# Fitting a helical minibinder to a Streptomyces primase/polymerase domain

A tryptophan projected from a helix of the target, a Streptomyces protein containing a DNA primase/polymerase bifunctional N-terminal domain. Around it lay histidines, short strands and a proline-rich loop, faced by the second and third helices of a 93-residue binder.

Target: MIRIARADLDWLLPAGADLDVVTAAWDNGTLAPIPVGRLWDAIQLPKHLGWPTLNCLHRARHSVGASLQGSSYFYVLVPPGGAAIWKAPATVALSWGDKLAVPDPAQQVPLTPSSRTWIIPPRLPLALSNPTALRNAYLAARREATPGI

Starting binder: KKKKKKLKKLKKALKKFKKKFKKAAKKANDDESEFEVFRKVRKQFRKLMREIKYGDEKGLLLDAFFELMSELNKVFEKKKKKKKKKKKKKKKN

Here is the predicted structure of the unmutated complex.
């Protein structure tokens, strides 16, 4: 059982995580399912646009919030309700009723080919990306990535 | 001033790290080595962030970090496209 006293895991209970399930998953070197919608919503971006989007967000002078990199996708955490206002091509907005499978924030080495890595793990008080700014950054990154001719 | 000299040293160090990690990215051949490059970049920049006391140096470091990660991402995506093209060519004979 994970102790709540680990400062890097203070977000688990507020997110609505089942600690027994999370502990079992991470002890086995797998991803743990975290409910979406209570503490944060999540935006799934195509992997090739993940880092360019975060760079555009930073260059626009917005704080880059909690983010997770996977092999096929990038996930950026936004405030609850952010998924409801999200609309952009080739993305998926995760909201209440969805789950996001995440690694232990202390885990820095991939355990399987489908491993995910926290870029910026969530921590109270939460640093979350502004969904409107994120959408603008994503569209800018997508435009820059489109073959120009 | 003392701040300007520290900023110049930081810019020089960041240039060296960009070269180092771009070389590492070109050598990486699979998803696991791609993750390892990204992990090493995050580790190096986390160390630099701890050593920086304040202000404009932190902003410069974050600018360099996100720019580098975006550049490395482009290198990895280009390599994946080349790898797919080579596989198709070998199958054709």

Every structure and outcome here was computed, and none was measured in a laboratory. Each round altered the parent, meaning the best design up to that point.

## Round 1: Phe35 to Val, Met69 to Gln

The binder's Phe35 lay against target Gly70, Pro110 and Thr117, and its Met69 against that tryptophan, Trp51. In comparison to the parent, the variant showed a large predicted loss of affinity. It could not be placed reliably on the target, perhaps because both substitutions removed nonpolar surface.

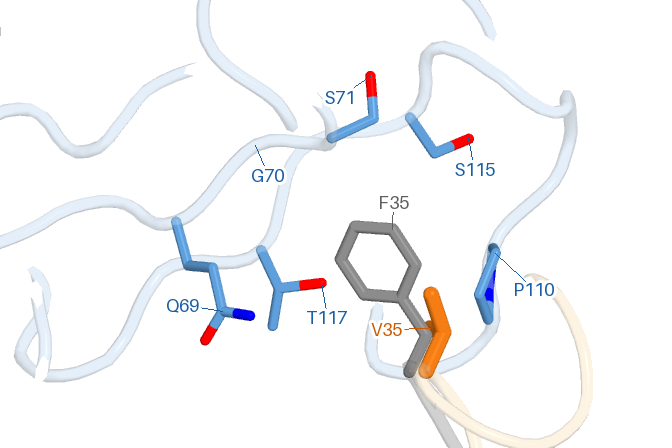
Phe35 to Val, overlaid on the parent's pose near target Gly70, Pro110 and Thr117, with the old side chain gray, the new one orange and target residues blue. Here and below, any dashes link polar atoms that lie close in one sampled model; a bond that most other predictions lack is treated as absent in the text.

## Round 2: Ser70 to Ala, Glu77 to Gln

Binder Ser70 touched target Asn55, while Glu77 met His48 and formed a salt bridge with Lys47. The variant's computed affinity stayed about level with the parent's. Ala70 and Gln77 still reached Asn55 and His48, and the lost salt bridge apparently mattered little. The parent was retained.

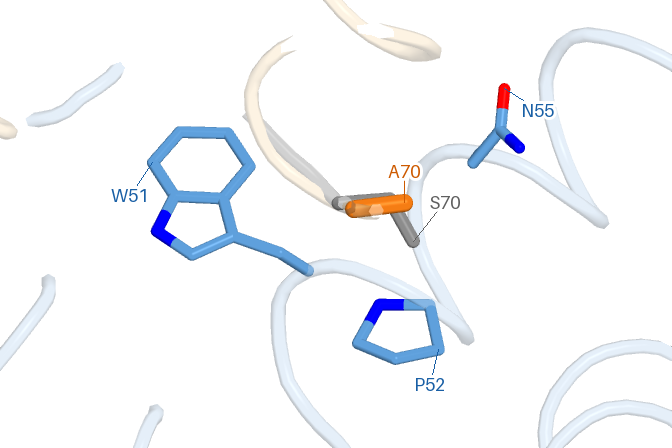
Ser70 to Ala, with target Trp51, Pro52 and Asn55.

## Round 3: Glu34 to Ala, Arg42 to Tyr, Phe66 to Leu

Binder Glu34 paired with target Lys47, and Arg42 hydrogen-bonded to Gln108 and touched Ile119. Phe66 nestled among Trp51, Leu54, Asn55, His58 and Val64. The combination was predicted to be strongly affinity-lowering. No dependable binding arrangement emerged, so the loss could not be traced to any one substitution.

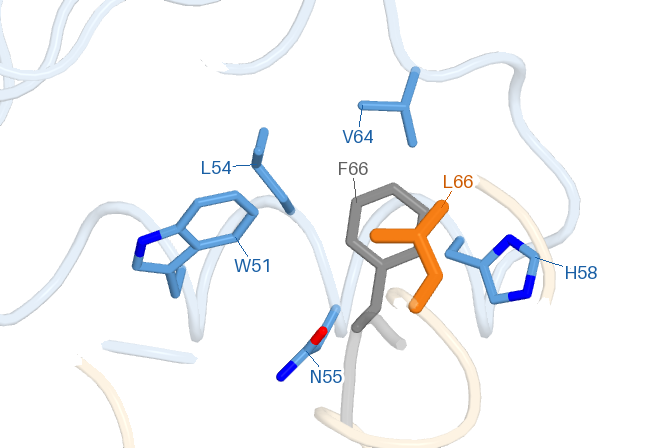
Phe66 to Leu, with target Trp51, Leu54, Asn55, His58 and Val64.

## Round 4: Arg42 to Leu, Asn73 to Ser

Binder Arg42 bonded to target Gln108, while Asn73 touched Trp51 and hydrogen-bonded to the His48 backbone. These substitutions made the modelled interaction stronger, and the variant became the parent. Leu42 only grazed the target, Ser73 met Pro52, and binder Arg46 gained a hydrogen bond to the Trp118 backbone. Shorter side chains may have let Arg46 settle against that strand.

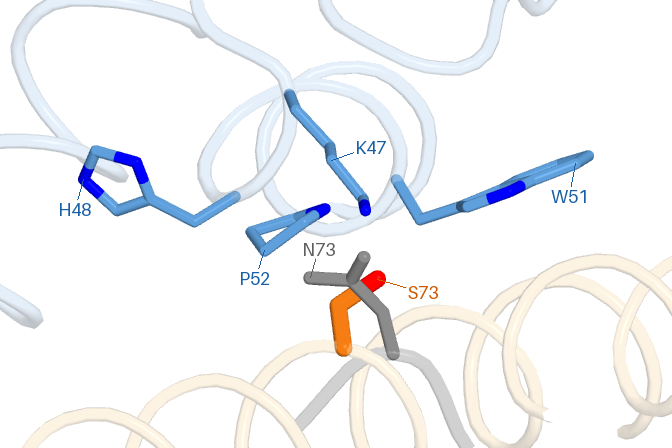
Asn73 to Ser, with target Lys47, His48, Trp51 and Pro52.

## Round 5: Arg39 to Val, Ser70 to Val

Binder Arg39 skimmed target Gln108, Val109 and Leu111, and Ser70 touched Pro52 and Asn55. The variant was predicted to bind about as well as the parent, which stayed in place. Val39 met Thr117, and Val70 met Trp51 and Asn55. Both positions seemed to accept a compact nonpolar group without evident benefit.

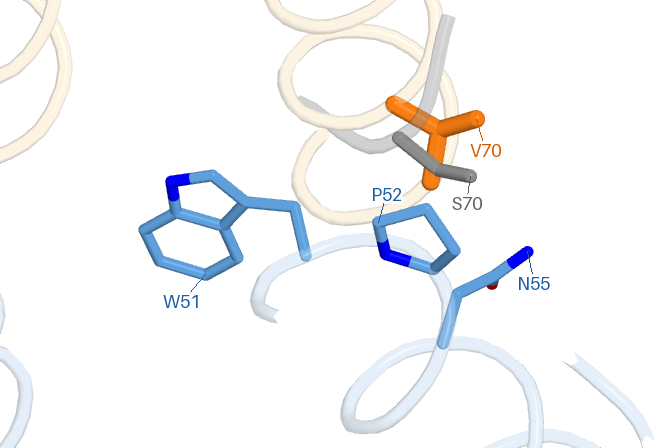
Ser70 to Val, with target Trp51, Pro52 and Asn55.

## Round 6: Phe38 to Asp, Arg46 to Phe

Binder Phe38 rested on target Trp51 and Gln69, and Arg46 hydrogen-bonded to the backbone of Trp118 and Ile119. The variant showed a steep fall in predicted affinity. The binder shifted, Asp38 held no lasting contact, and Phe46 merely brushed Ile119. Phenylalanine cannot replace arginine's hydrogen bonds, and a carboxylate near Trp51 may have added to the cost.

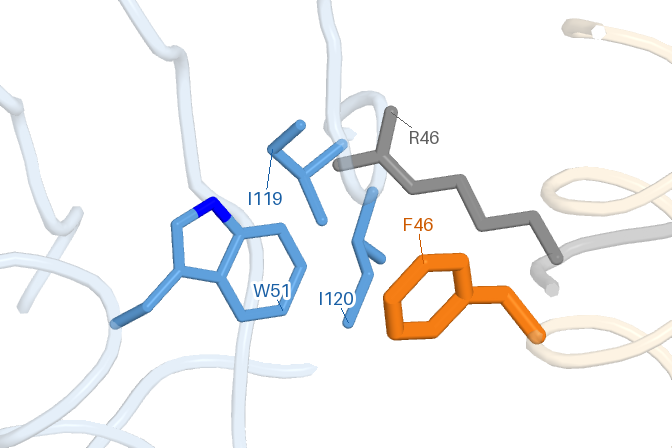
Arg46 to Phe, with the parent overlaid on the new pose, near target Trp51, Ile119 and Ile120.

## Round 7: Phe35 to Ser, Leu42 to Met

Binder Phe35 now touched target Gln69 and Leu111, while Leu42 hovered near Thr117, Trp118 and Ile119. Computed affinity remained roughly level, and the parent was kept. Ser35 lost steady contact, but Met42 reached Ile119. Either methionine compensated or the ring was dispensable in this parent.

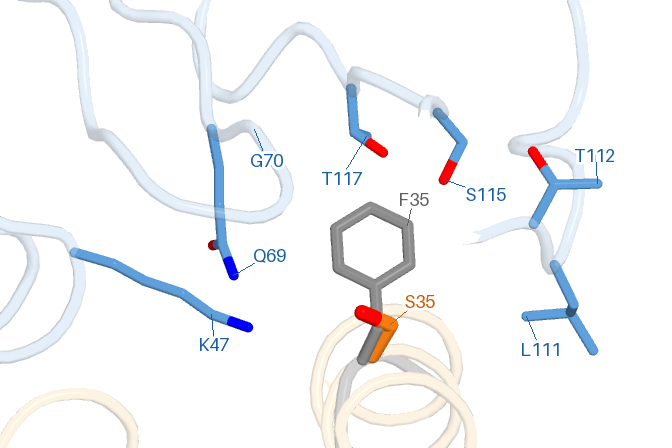
Phe35 to Ser, with target Gln69, Gly70, Leu111 and Thr117.

## Round 8: Phe38 to Leu, Phe66 to Leu

Binder Phe38 and Phe66 both adjoined target Trp51, with Phe38 also touching Gln69 and Phe66 extending to Leu54 and Val64. The pair was predicted to be affinity-preserving and was not adopted. Leu38 lost contact, while Leu66 kept Trp51, Asn55 and His58. New loop contacts, from Phe35 to Thr112 and Pro113 and from Lys43 to Val109, may have offset the smaller side chains.

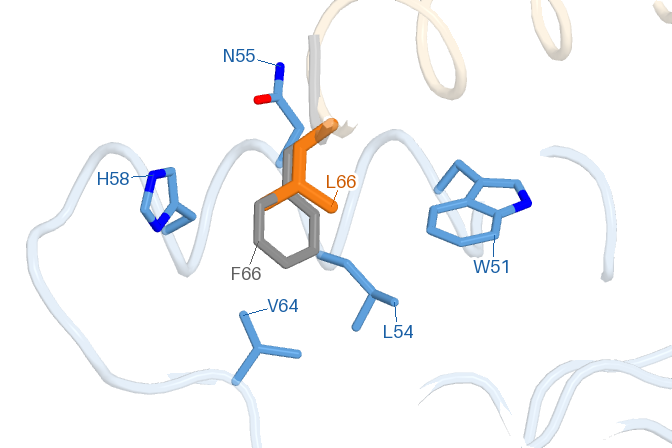
Phe66 to Leu, with target Trp51, Leu54, Asn55, His58 and Val64.

## Round 9: Lys22 to Val, Phe38 to Gln, Asp63 to Ala

Binder Lys22, on the first helix, had no stable target contact. Phe38 lay on target Trp51 and Gln69, and Asp63 hydrogen-bonded to His58. The substitutions strengthened the modelled interaction and were all carried forward. Val22 stayed clear of the target and Ala63 only brushed His58, but Gln38 hydrogen-bonded to Gln69. Binder Arg39 also reached Pro110, and Glu67 gained a backbone hydrogen bond with Asn55. A polar partner for Gln69 plausibly helped, though its share was not isolated.

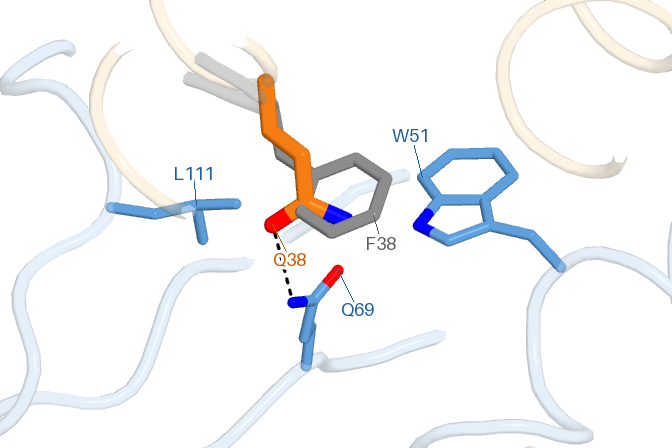
Phe38 to Gln, with target Trp51, Gln69 and Leu111.

## Round 10: Gln38 to Met, Leu42 to Gln

Binder Gln38 held the hydrogen bond to target Gln69, while Leu42 scarcely reached Ile119. The variant was predicted to bind better and became the parent. Gln42 took over the bond to Gln69 and also lay against Pro110, leaving Met38 lightly touching Trp51. Moving the amide one helical turn probably let it satisfy Gln69 and support the loop at once.

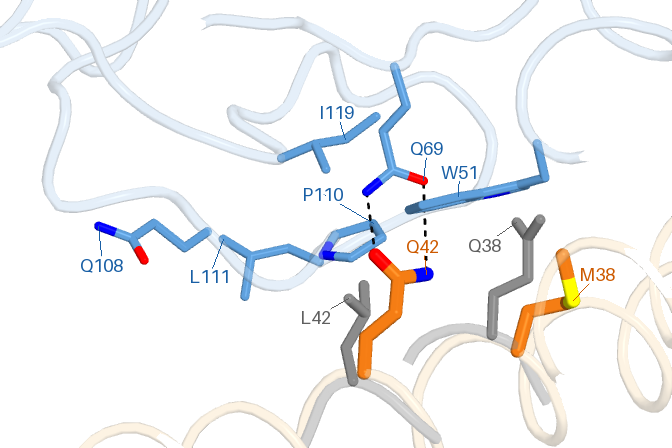
Leu42 to Gln and Gln38 to Met, with target Trp51, Gln69, Pro110 and Ile119.

## Round 11: Arg39 to Trp, Met69 to Ala

Binder Arg39 grazed target Val109 and Pro110, and Met69 leaned on Trp51. The variant showed a predicted loss of affinity and was set aside. Trp39 pressed on both loop residues, and Ala69 still touched Trp51. However, Phe35 left Pro110 and Pro113 for Lys47 and Ser71, and Gln42 lost Pro110. The indole may have displaced its neighbours, while alanine offered Trp51 less surface.

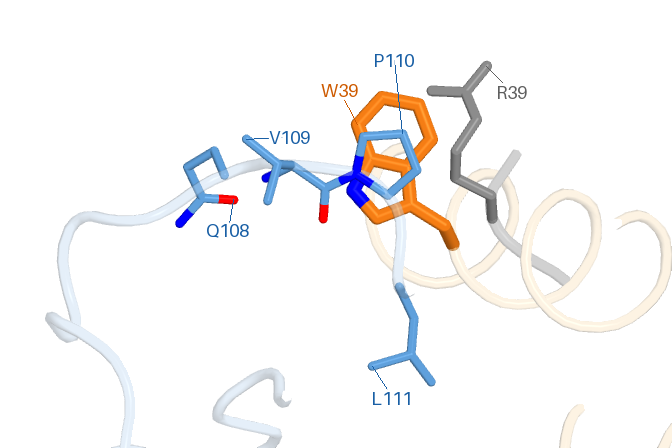
Arg39 to Trp, with target Gln108, Val109, Pro110 and Leu111.

## Round 12: Lys11 to Arg, Glu67 to Asp, Lys92 to Asn

Binder Lys11 and Lys92 made no lasting target contact, and Glu67 had a backbone hydrogen bond with target Asn55. Computed affinity stayed near that of the parent, which was retained. Asp67 preserved the bond and the charge, and the other two positions remained unengaged, which likely explained the lack of change.

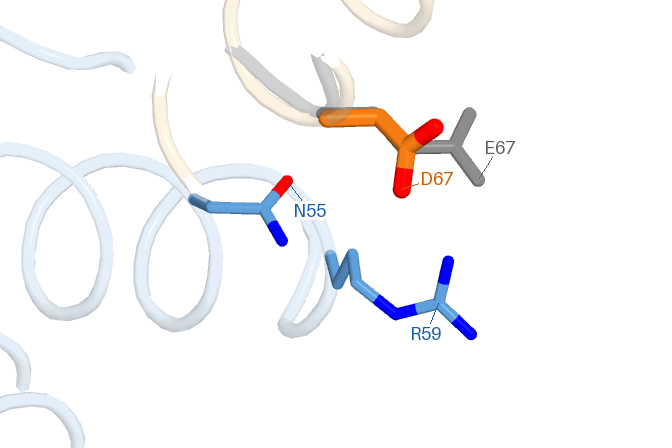
Glu67 to Asp, with target Asn55 and Arg59.

## Round 13: Phe35 to Trp, Glu67 to Leu, Glu77 to Arg

Binder Phe35 lay along the target loop from Pro110 to Pro113, Glu67 bonded with Asn55, and Glu77 touched His48. The set was predicted to be strongly affinity-lowering. Leu67 kept the backbone bond and Arg77 hydrogen-bonded to His48, but Trp35 traded Thr112 and Pro113 for Thr117, and Gln42 lost Gln69 and Pro110. Binder Lys80 also approached target Lys47. Crowding at the loop and charge repulsion were both plausible causes.

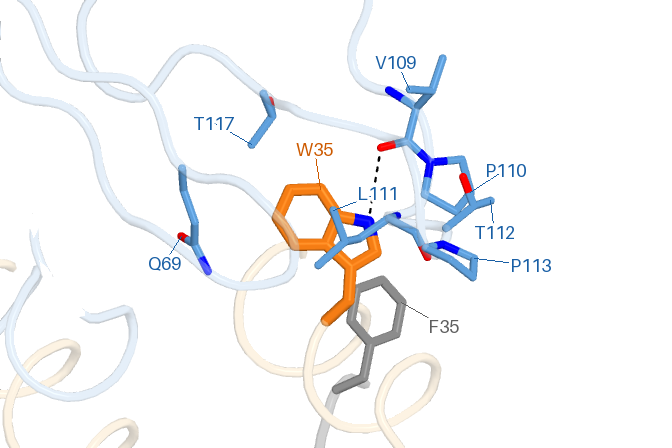
Phe35 to Trp, with target Gln69, Pro110, Leu111, Thr112, Pro113 and Thr117.

## Round 14: Lys43 to Pro, Phe66 to Leu, Glu77 to Arg

Binder Lys43 touched target Val109, Phe66 occupied the patch between Trp51 and Val64, and Glu77 met His48. The substitutions made the modelled interaction much weaker. Most contacts survived, although Leu66 fell short of Val64 and Gln42 lost Pro110. Since leucine at 66 had been tolerated in round 8, a helix-distorting proline or the charge reversal seemed the likelier cause.

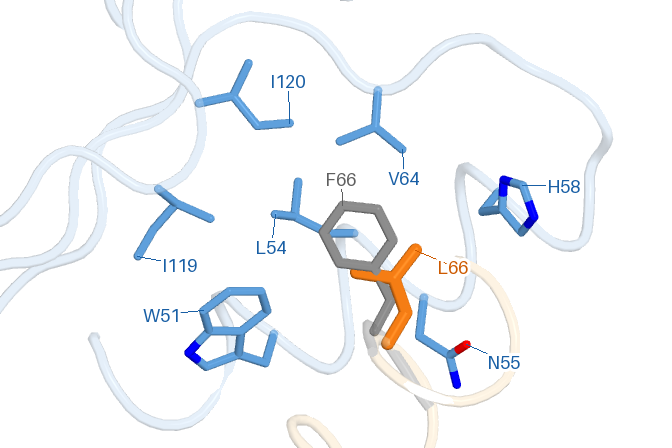
Phe66 to Leu, with target Trp51, Leu54, Asn55, His58 and Val64.

## Round 15: Arg39 to Tyr, Phe65 to Tyr, Glu67 to Met

Binder Arg39 skirted target Val109 and Pro110, Phe65 touched Trp51, and Glu67 bonded with Asn55. The variant was predicted to bind far worse. Tyr65 and Met67 kept those contacts, and Tyr39 settled on Val109 and Pro110. Phe35 and Gln42 both lost Pro110, Gln42 released Gln69, and binder Lys80 neared target Lys47. As in round 11, a ring at 39 may have competed with its neighbours for the loop.

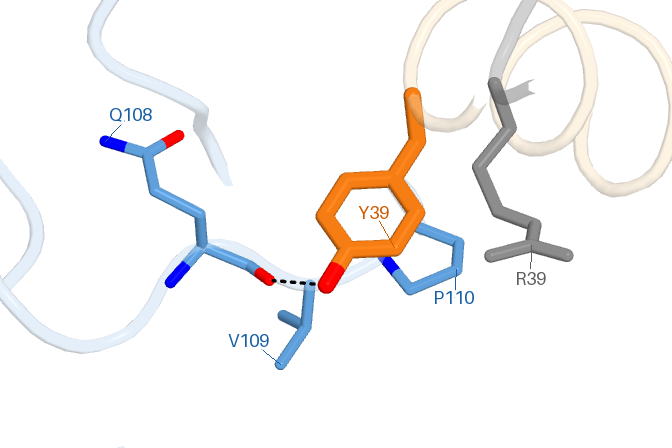
Arg39 to Tyr, with target Gln108, Val109 and Pro110.

## The final design and what the target favors

The round 10 variant was the best overall, with a confidently modelled interface and far better predicted binding than the start. It carried Lys22 to Val, Phe38 to Met, Arg42 to Gln, Asp63 to Ala and Asn73 to Ser.

Final binder: KKKKKKLKKLKKALKKFKKKFVKAAKKANDDESEFEVMRKVQKQFRKLMREIKYGDEKGLLLAAFFELMSELSKVFEKKKKKKKKKKKKKKKN

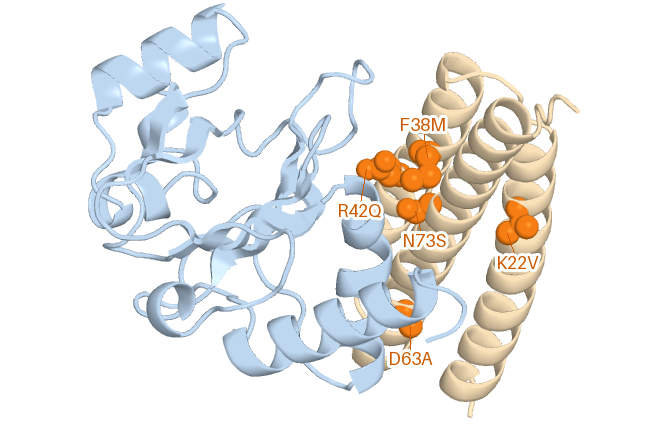
The final complex, with the target pale blue, the binder pale orange and side chains that differ from the start as orange spheres.

On the binder's third helix, the predictions favored nonpolar cover for target Trp51 from Phe65, Phe66 and Met69, with small residues at 70 and 73. Both replacements of Met69 occurred in weaker variants, whereas leucine could serve at 66 in one setting. Binder Lys74 added a salt bridge to target Glu144.

On the second helix, they favored hydrogen-bonding side chains: Gln42 for target Gln69, and Arg46 for the backbone of Gln108, Trp118 and Ile119. Phe35 covered the proline-rich loop, although an earlier parent managed without it, and position 38 needed no ring.

Because substitutions always came in groups, the warnings remained inferences. The predictions disfavored aromatics at 39, tryptophan at 35, aspartate at 38 together with phenylalanine at 46, proline at 43, nonpolar residues at 67 and arginine at 77. Above all, they favored leaving Gln42 in reach of Pro110, a contact lost in every weaker variant of the final design.